# Designing a nanobody against an Hsp90 activator homologue domain

The target is the Activator of Hsp90 ATPase homologue 1/2-like C-terminal domain-containing protein from Pilimelia.

Target sequence: MTPYGTGPAPAPLLHTVTVARPPDVTFALFTGGFGRWWPLSTHSVGGPRAVAVRLGDSVGGQVVEAVADGPPVLWGTVTVWDPPYRVAFSWHPGTPEPEATYVEVTFTRVDAATEVTLRHAGWANRPDGPAARERYARDWPLVLDHFTRACAAADARQ

Starting nanobody, numbered sequentially along the chain: QVQLVESGGGLVQAGGSLRLSCAASGRTSSIYAVGWFRQAQGKEREFVATILLSDGSTYYTNSVKGRFTISRDDATNTVYLQMNSLKPEDTAIYYCAASVVSFFGPPAYPNQYHYWGQGTQVTVSS

A model of the two together, with the target as the first chain:
Amino acid sequence: MTPYGTGPAPAPLLHTVTVARPPDVTFALFTGGFGRWWPLSTHSVGGPRAVAVRLGDSVGGQVVEAVADGPPVLWGTVTVWDPPYRVAFSWHPGTPEPEATYVEVTFTRVDAATEVTLRHAGWANRPDGPAARERYARDWPLVLDHFTRACAAADARQ
Amino acid sequence: QVQLVESGGGLVQAGGSLRLSCAASGRTSSIYAVGWFRQAQGKEREFVATILLSDGSTYYTNSVKGRFTISRDDATNTVYLQMNSLKPEDTAIYYCAASVVSFFGPPAYPNQYHYWGQGTQVTVSS
Repeated sequence: MTPYGTGPAPAPLLHTVTVARPPDVTFALFTGGFGRWWPLSTHSVGGPRAVAVRLGDSVGGQVVEAVADGPPVLWGTVTVWDPPYRVAFSWHPGTPEPEATYVEVTFTRVDAATEVTLRHAGWANRPDGPAARERYARDWPLVLDHFTRACAAADARQ
Repeated sequence: QVQLVESGGGLVQAGGSLRLSCAASGRTSSIYAVGWFRQAQGKEREFVATILLSDGSTYYTNSVKGRFTISRDDATNTVYLQMNSLKPEDTAIYYCAASVVSFFGPPAYPNQYHYWGQGTQVTVSS
């Protein structure tokens, strides 16, 4: 199924946060720590059945949700793995893989801190691209707030 | 922890109208979206309409746009599907479904819903 309009594709989303950590620590928290900070109870395919999520650590690695009493749910596949500067992955949680969008996250040093920029593009691949973009525009700041809190908390105990 | 009960199905002549109701109980404060799906005999369950409870946004499959309207009454925790200009092709079992997480996209796929009603039959005669 690929219903199309002929209008221009919706523009990428951009979200930026700054964390008081160097890029290598920030990258590791984003990626290796993905399952610890991602708000699985509110942002998952399995909802009450979602148990864990992880982000693979190489090109071809999976972004995958473990679900109680069912097969894992693939959210996407890593397309760029360039620590500590950049990670990118395809993105189709709860939707067919051919409708995937694309997420790229960059980690840029700013003095003793890291500017983390998330770019979410490829909305023309989805039949509902404009509506999906608007929901993600609302949701990415909420999701990234969990990430920034995890970055702050890690210093207090590590 | 969420229970959904559909009502309002029945037999109607082509061109007629029906209103389906979906009454929610249990942890209703956790509901993000309520949707309607339908399944005709011998066919796969298909998306009809969804309403997001956070902001009232609505989504419809193309074949029902302009004929069906989804709405809600927060005081009674009930979601309605007003079906006008009914056609024999609308004959199906209609299911109410609830999602308790934010959708990553429009909720056209049943695997994005976590609680389901038992269904109500709608039959449209010519």

Every structure and outcome here is a computer prediction, and none comes from a laboratory measurement.

## CDR3 and CDR2

What does Tyr115Ser, at the end of the binder's CDR3, do to the starting design? It is predicted to diminish binding. The tyrosine only grazes the target's Pro48, yet with serine the model finds no convincing placement for the nanobody. So faint a contact hardly explains this, and the ring may also help support the loop. The starting design stays.

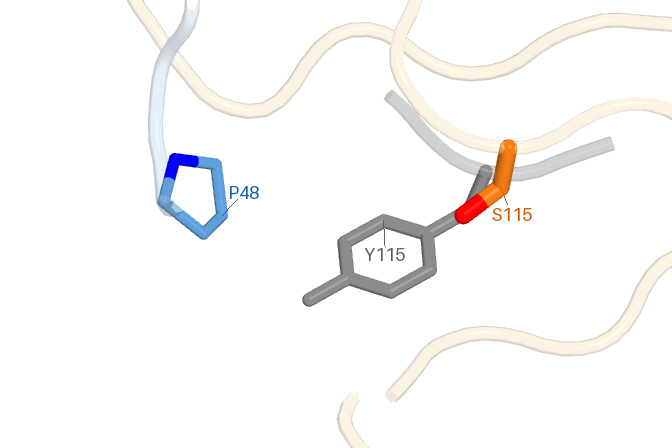
Tyr115Ser beside the target's Pro48, with the old side chain in gray, the new one in orange and target residues in blue. Here and below, any dashes link polar atoms that lie close in one sampled model; some don't hold up in repeat predictions, and the text doesn't count them.

How does Ser54Asp in CDR2 fare? The model predicts a boost in binding. Serine makes no lasting contact, whereas aspartate forms salt bridges with Arg135 and Arg138 on a target helix. The binder's neighboring Asp55 switches its own bridge from Arg138 to Arg135. Extra negative charge appears to suit this positive patch, and the mutation is carried forward into the best design so far.

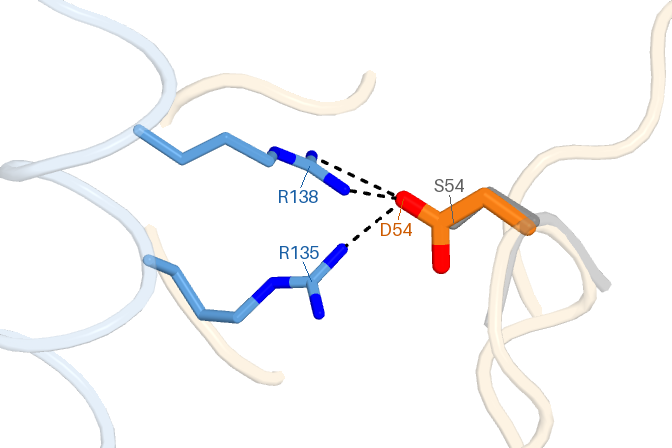
Ser54Asp with the target's Arg135 and Arg138.

What happens with Gly105Leu, in the middle of CDR3? The nanobody becomes far less likely to bind, by the model. Glycine lies lightly against the target's Ala132, Arg135 and Tyr136, while leucine rests on Gly94 in a target loop. The binder's Asp54 and Asp55 both lose their bridges to Arg135, though Asp55 regains Arg138. The added bulk probably changes how the loop sits, and glycine is retained.

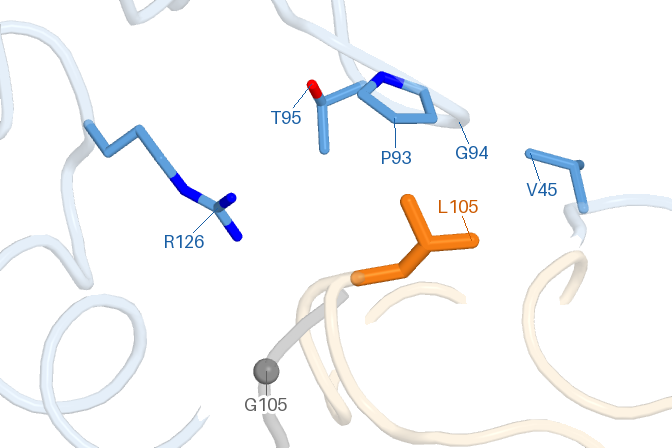
Gly105Leu with the target's Val45, Pro93, Gly94, Thr95 and Arg126, the old binder overlaid on the new pose.

Next door, what is the effect of Phe104Lys? Predicted binding falls sharply. The phenylalanine rests against the target's Val45 and Pro93, and its backbone hydrogen-bonds to Arg126. With lysine, no reliable pose emerges. A flexible, charged side chain is probably a poor substitute for a ring in these nonpolar surroundings, and the mutation is dropped.

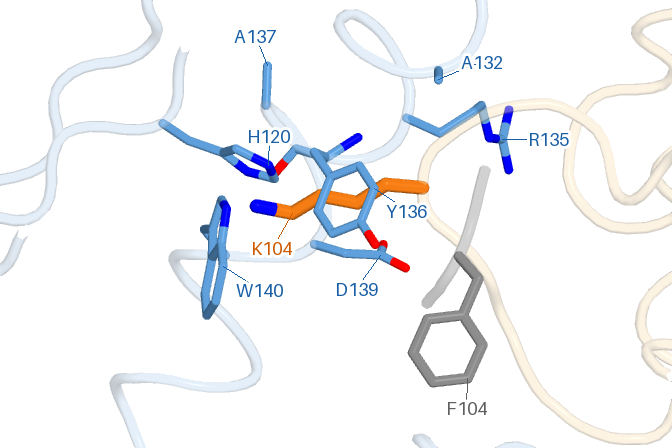
Phe104Lys overlaid on the earlier pose, with target residues including Arg135, Tyr136, Asp139 and Trp140.

Back in CDR2, how does Asp54His compare? This step is predicted to diminish binding. Aspartate's bridges to the target's Arg135 and Arg138 give way to a glancing touch on Arg138, and the binder's Asp55 also lets go of Arg135. Since both serine and the mostly neutral histidine trail aspartate, negative charge seems to be what counts. Asp54 stays.

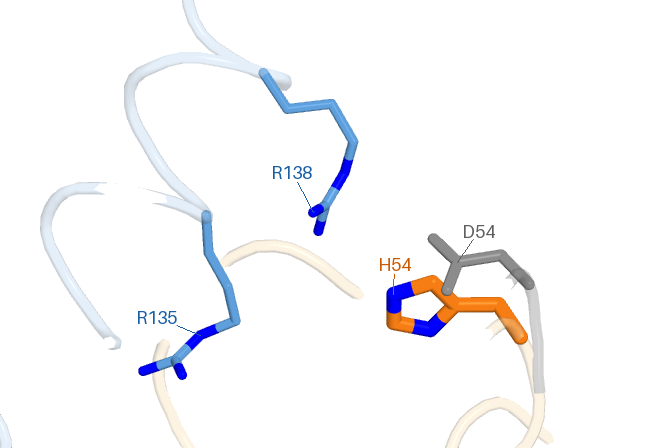
Asp54His with the target's Arg135 and Arg138.

What does the model make of Phe104Glu in CDR3? It judges the variant much less likely to bind. The ring that meets the target's Val45 and Pro93 is gone, and the complex can no longer be placed with confidence. Charges of both signs fare badly here, which suggests a need for a hydrophobic side chain. Phe104 remains.

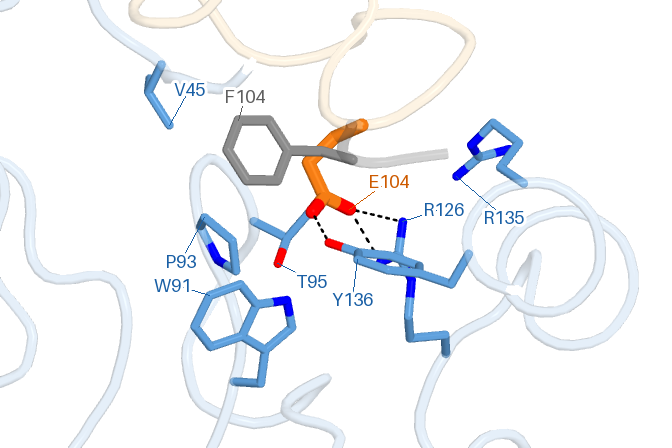
Phe104Glu with target residues including Val45, Trp91, Pro93, Arg126 and Tyr136.

Further along CDR3, what follows from Tyr109Phe? The predicted loss of binding is large. Tyrosine lies against the target's Met1, Thr95 and Pro96 and hydrogen-bonds to Glu99, while the phenylalanine variant has no dependable pose. The two residues differ only by a hydroxyl group, so the bond to Glu99 is the likely reason. The tyrosine is kept.

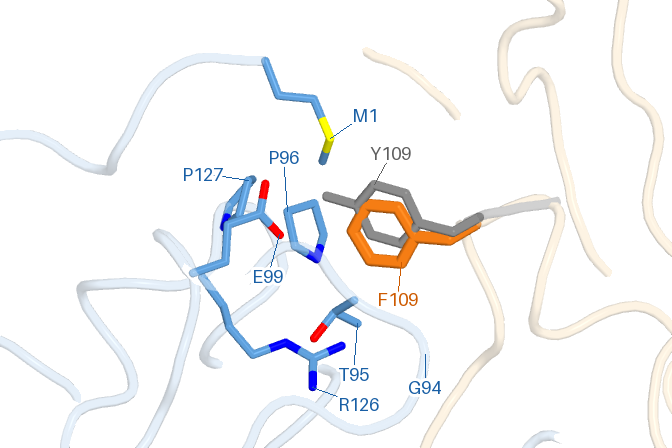
Tyr109Phe overlaid on the earlier pose, with target residues including Met1, Thr95, Pro96 and Glu99.

## CDR3 beside the target's Thr42

Does Ser102Thr change anything? Predicted binding is about the same. Serine hydrogen-bonds to the target's Asp139, whereas threonine is held by a backbone-to-backbone bond with Thr42. Both are small residues with a hydroxyl, and the site seems to accept the extra methyl group. With no clear gain, serine stays.

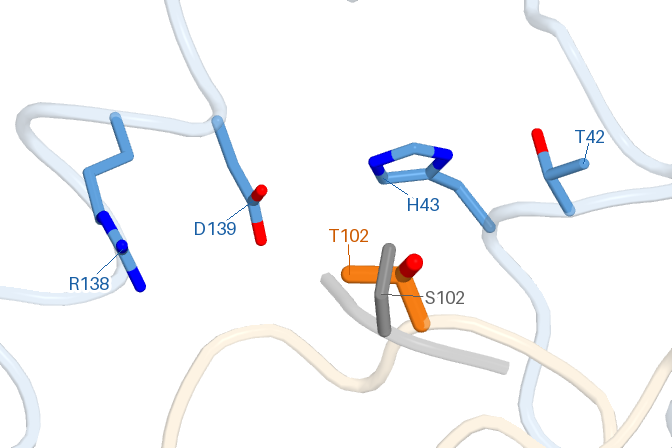
Ser102Thr with the target's Thr42, His43, Arg138 and Asp139.

And what of Val101Thr, one position earlier? The model finds this design more likely to bind. Valine simply leans on the target's Thr42, while the similarly shaped threonine hydrogen-bonds to that residue's backbone. The binder's Asp55 also recovers its salt bridge with Arg138. A hydroxyl plausibly suits a target loop with backbone groups available for bonding. The mutation joins Ser54Asp in the best design so far.

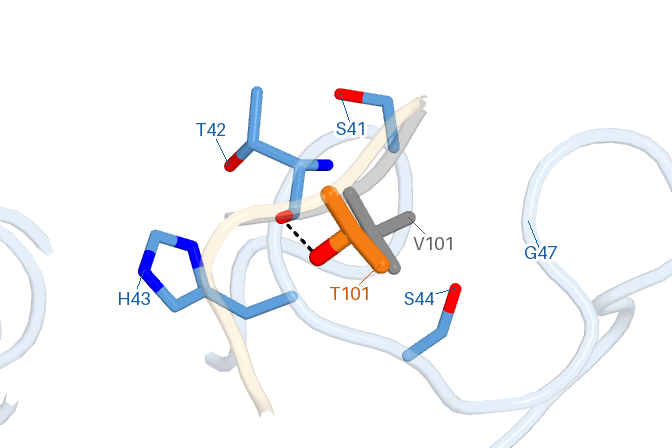
Val101Thr with the target's Ser41, Thr42, His43, Ser44 and Gly47.

## Around the target's Arg135 and Pro48

With Thr101 in place, how does Gly105Leu behave? It is predicted to diminish binding, though less severely than before. Glycine only brushes the target's Arg135 and Tyr136. Leucine now presses on Arg135, but the backbone of the binder's Phe104 loses its hydrogen bond to Arg126. A new contact may not repay the disturbance to a neighbor, and Gly105 stays.

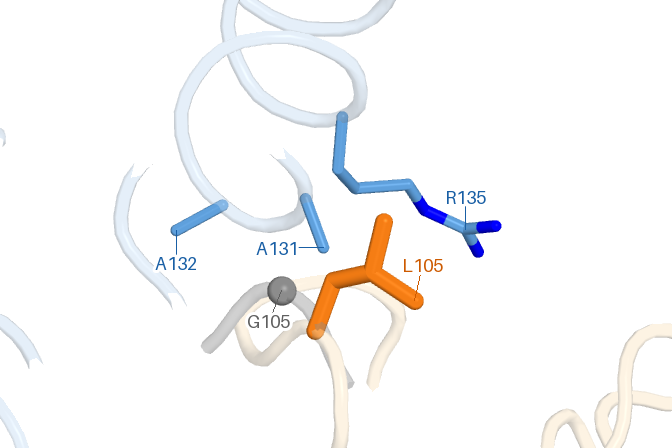
Gly105Leu with the target's Ala131, Ala132 and Arg135.

Near the end of CDR3, what does His114Asp do? Binding becomes far less likely, by the model. Histidine hydrogen-bonds to the backbone of the target's Val45 and lies against Gly47 and Pro48. The aspartate variant yields no trustworthy pose. Being shorter and negatively charged, aspartate probably supplies neither the flat packing surface nor the same hydrogen bond, so histidine is retained.

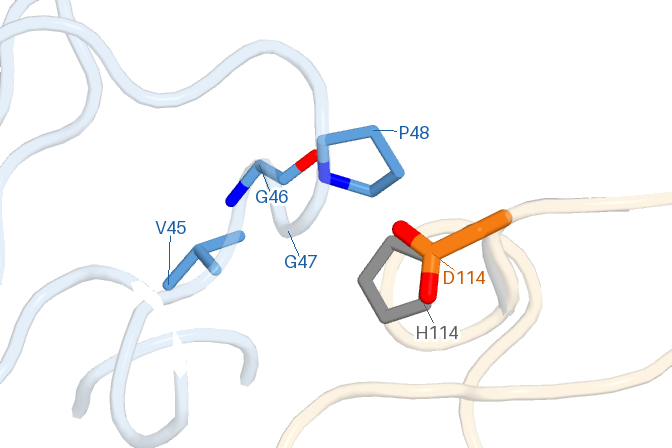
His114Asp overlaid on the earlier pose, with the target's Val45, Gly46, Gly47 and Pro48.

Over in CDR1, what comes of Tyr32Met? The prediction is essentially unchanged. Tyrosine both touches and hydrogen-bonds to the target's Arg135, while methionine has no consistent partner. The bridge from the binder's Asp55 to Arg138 also disappears. These contacts appear dispensable in this design, but the mutation offers no advantage and is set aside.

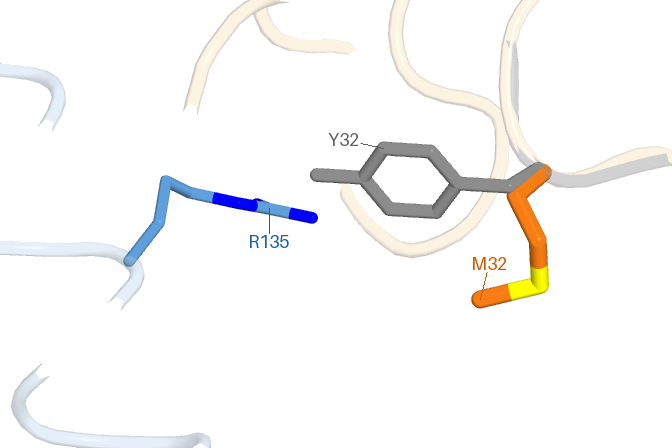
Tyr32Met with the target's Arg135.

## The middle of CDR3 and its flank

How does the design respond to Pro106Asn? This step is predicted to boost binding. Proline sits against the target's Ala131, whereas asparagine sits against Asp128. Nearby, the binder's Phe103 gains contact with Arg135 and Phe104 with Trp75, while Ser102 trades its hydrogen bond with Asp139 for one with His43. Some packing on the target's Val45 and Pro96 is lost.

A small polar residue without proline's rigid ring may let the loop settle differently, although these mixed changes single out no cause. Asn106 becomes part of the best design so far.

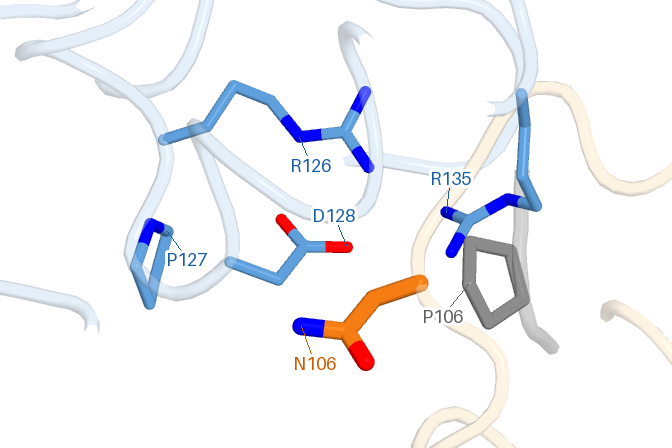
Pro106Asn with the target's Arg126, Pro127, Asp128 and Arg135, the old binder overlaid on the new pose.

What is the result of Phe103Met? The model sees about the same likelihood of binding. Phenylalanine lies against the target's Arg135, and methionine reaches that residue through a backbone hydrogen bond instead. The binder's Gly105 loses its backbone bond with the target's Pro93, while Phe104 picks up contact with Trp91. Gains and losses seem to balance, and Phe103 stays.

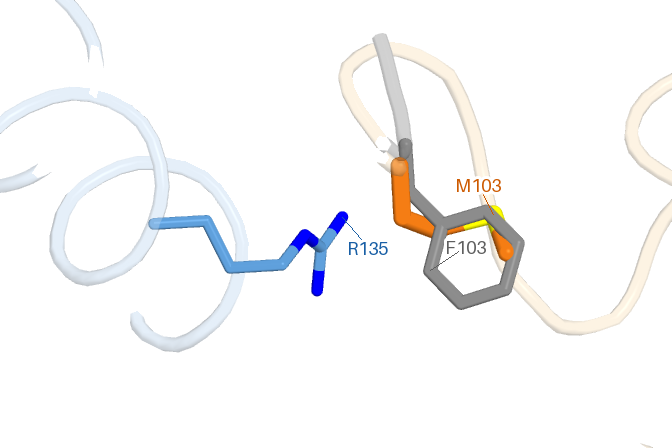
Phe103Met with the target's Arg135.

On the loop's flank, how does Tyr115Trp fare? It leaves predicted binding roughly level. Tyrosine now rests on the target's Pro48, and tryptophan does likewise. Taken with the earlier serine result, this suggests that an aromatic ring is useful here but a larger one adds little. Tyrosine is kept.

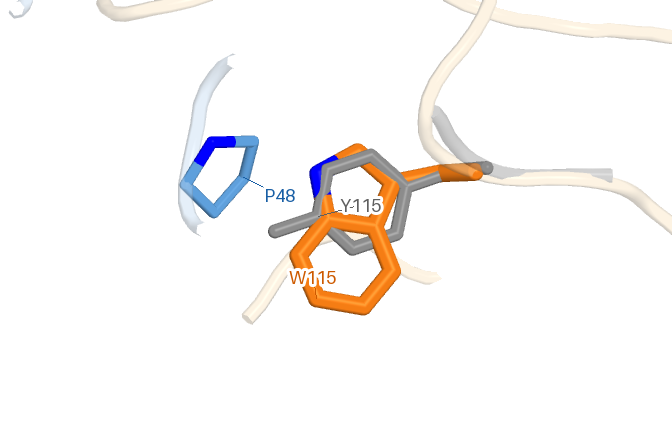
Tyr115Trp with the target's Pro48.

What happens with Asn106Phe in the middle of the loop? It is predicted to diminish binding greatly. Contact moves from the target's Asp128 to Ala131, and the nanobody shifts position. The binder's Asp54 and Asp55 gain bridges to Arg135, but Thr101 and Ser102 lose their hold on the target's Thr42 and Ser44. The ring is probably too bulky for the previous arrangement, so Asn106 remains.

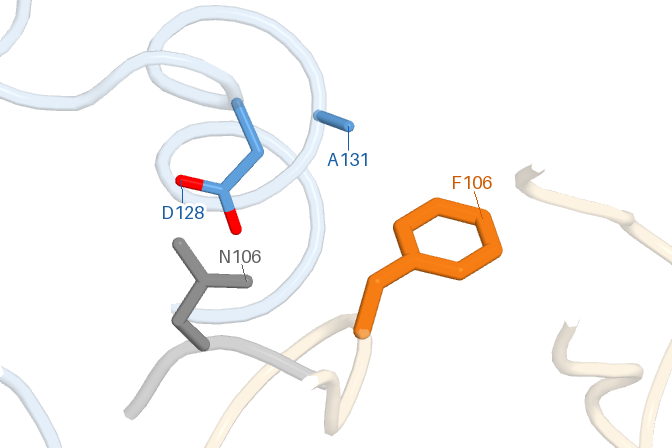
Asn106Phe with the target's Asp128 and Ala131, the old binder overlaid on the new pose.

Beside it, what does Gly105Tyr do? By the model, the variant is far less likely to bind. In the best design so far, glycine's backbone hydrogen-bonds with the target's Pro93, Arg126 and Arg135, and tyrosine keeps only the bond to Arg135. The binder's Phe104 also loses its bond to Arg126, and new hydrogen bonds elsewhere do not appear to compensate. As with leucine, the loop seems to need glycine's small size or backbone freedom, so Gly105 stays.

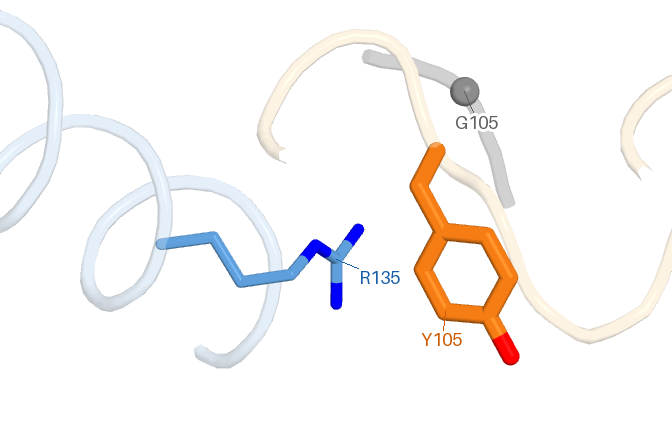
Gly105Tyr with the target's Arg135, the old binder overlaid on the new pose.

## The whole interface

The best design overall is Ser54Asp + Val101Thr + Pro106Asn. The model considers it far more likely to bind than the starting nanobody and is confident in its interface.

Final sequence: QVQLVESGGGLVQAGGSLRLSCAASGRTSSIYAVGWFRQAQGKEREFVATILLDDGSTYYTNSVKGRFTISRDDATNTVYLQMNSLKPEDTAIYYCAASVTSFFGNPAYPNQYHYWGQGTQVTVSS

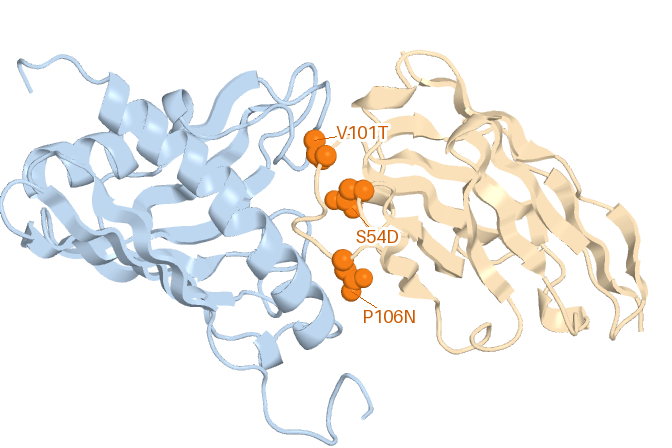
The final complex, with the target in pale blue, the binder in pale orange and the side chains that differ from the start as orange spheres.

## What this target wants from a binder

The predictions favor an interface carried mainly by CDR3. At its center, the binder's Phe104 nestles among the target's Trp38, His43, Ser44, Trp75, Pro93 and Tyr136. Glycine is preferred at binder position 105, where the backbone does the bonding, and the small, polar asparagine at 106.

Along the target loop from Thr42 to Pro48, the model favors threonine at binder position 101, whose hydrogen bond in the final design goes to the backbone of the target's Ser44. It also favors serine or threonine at 102, histidine at 114 and an aromatic ring at 115. The binder's Tyr109 appears to need its hydroxyl for the target's Glu99. In CDR2, aspartate at 54 joins Asp55 in pairing with the target's Arg138. Binder positions 32 and 103 are more forgiving, as each accepts methionine.

The predictions argue against charge at binder position 104, bulky side chains at 105 or 106, removal of the hydroxyl at 109, aspartate at 114, serine at 115 and loss of the negative charge at 54.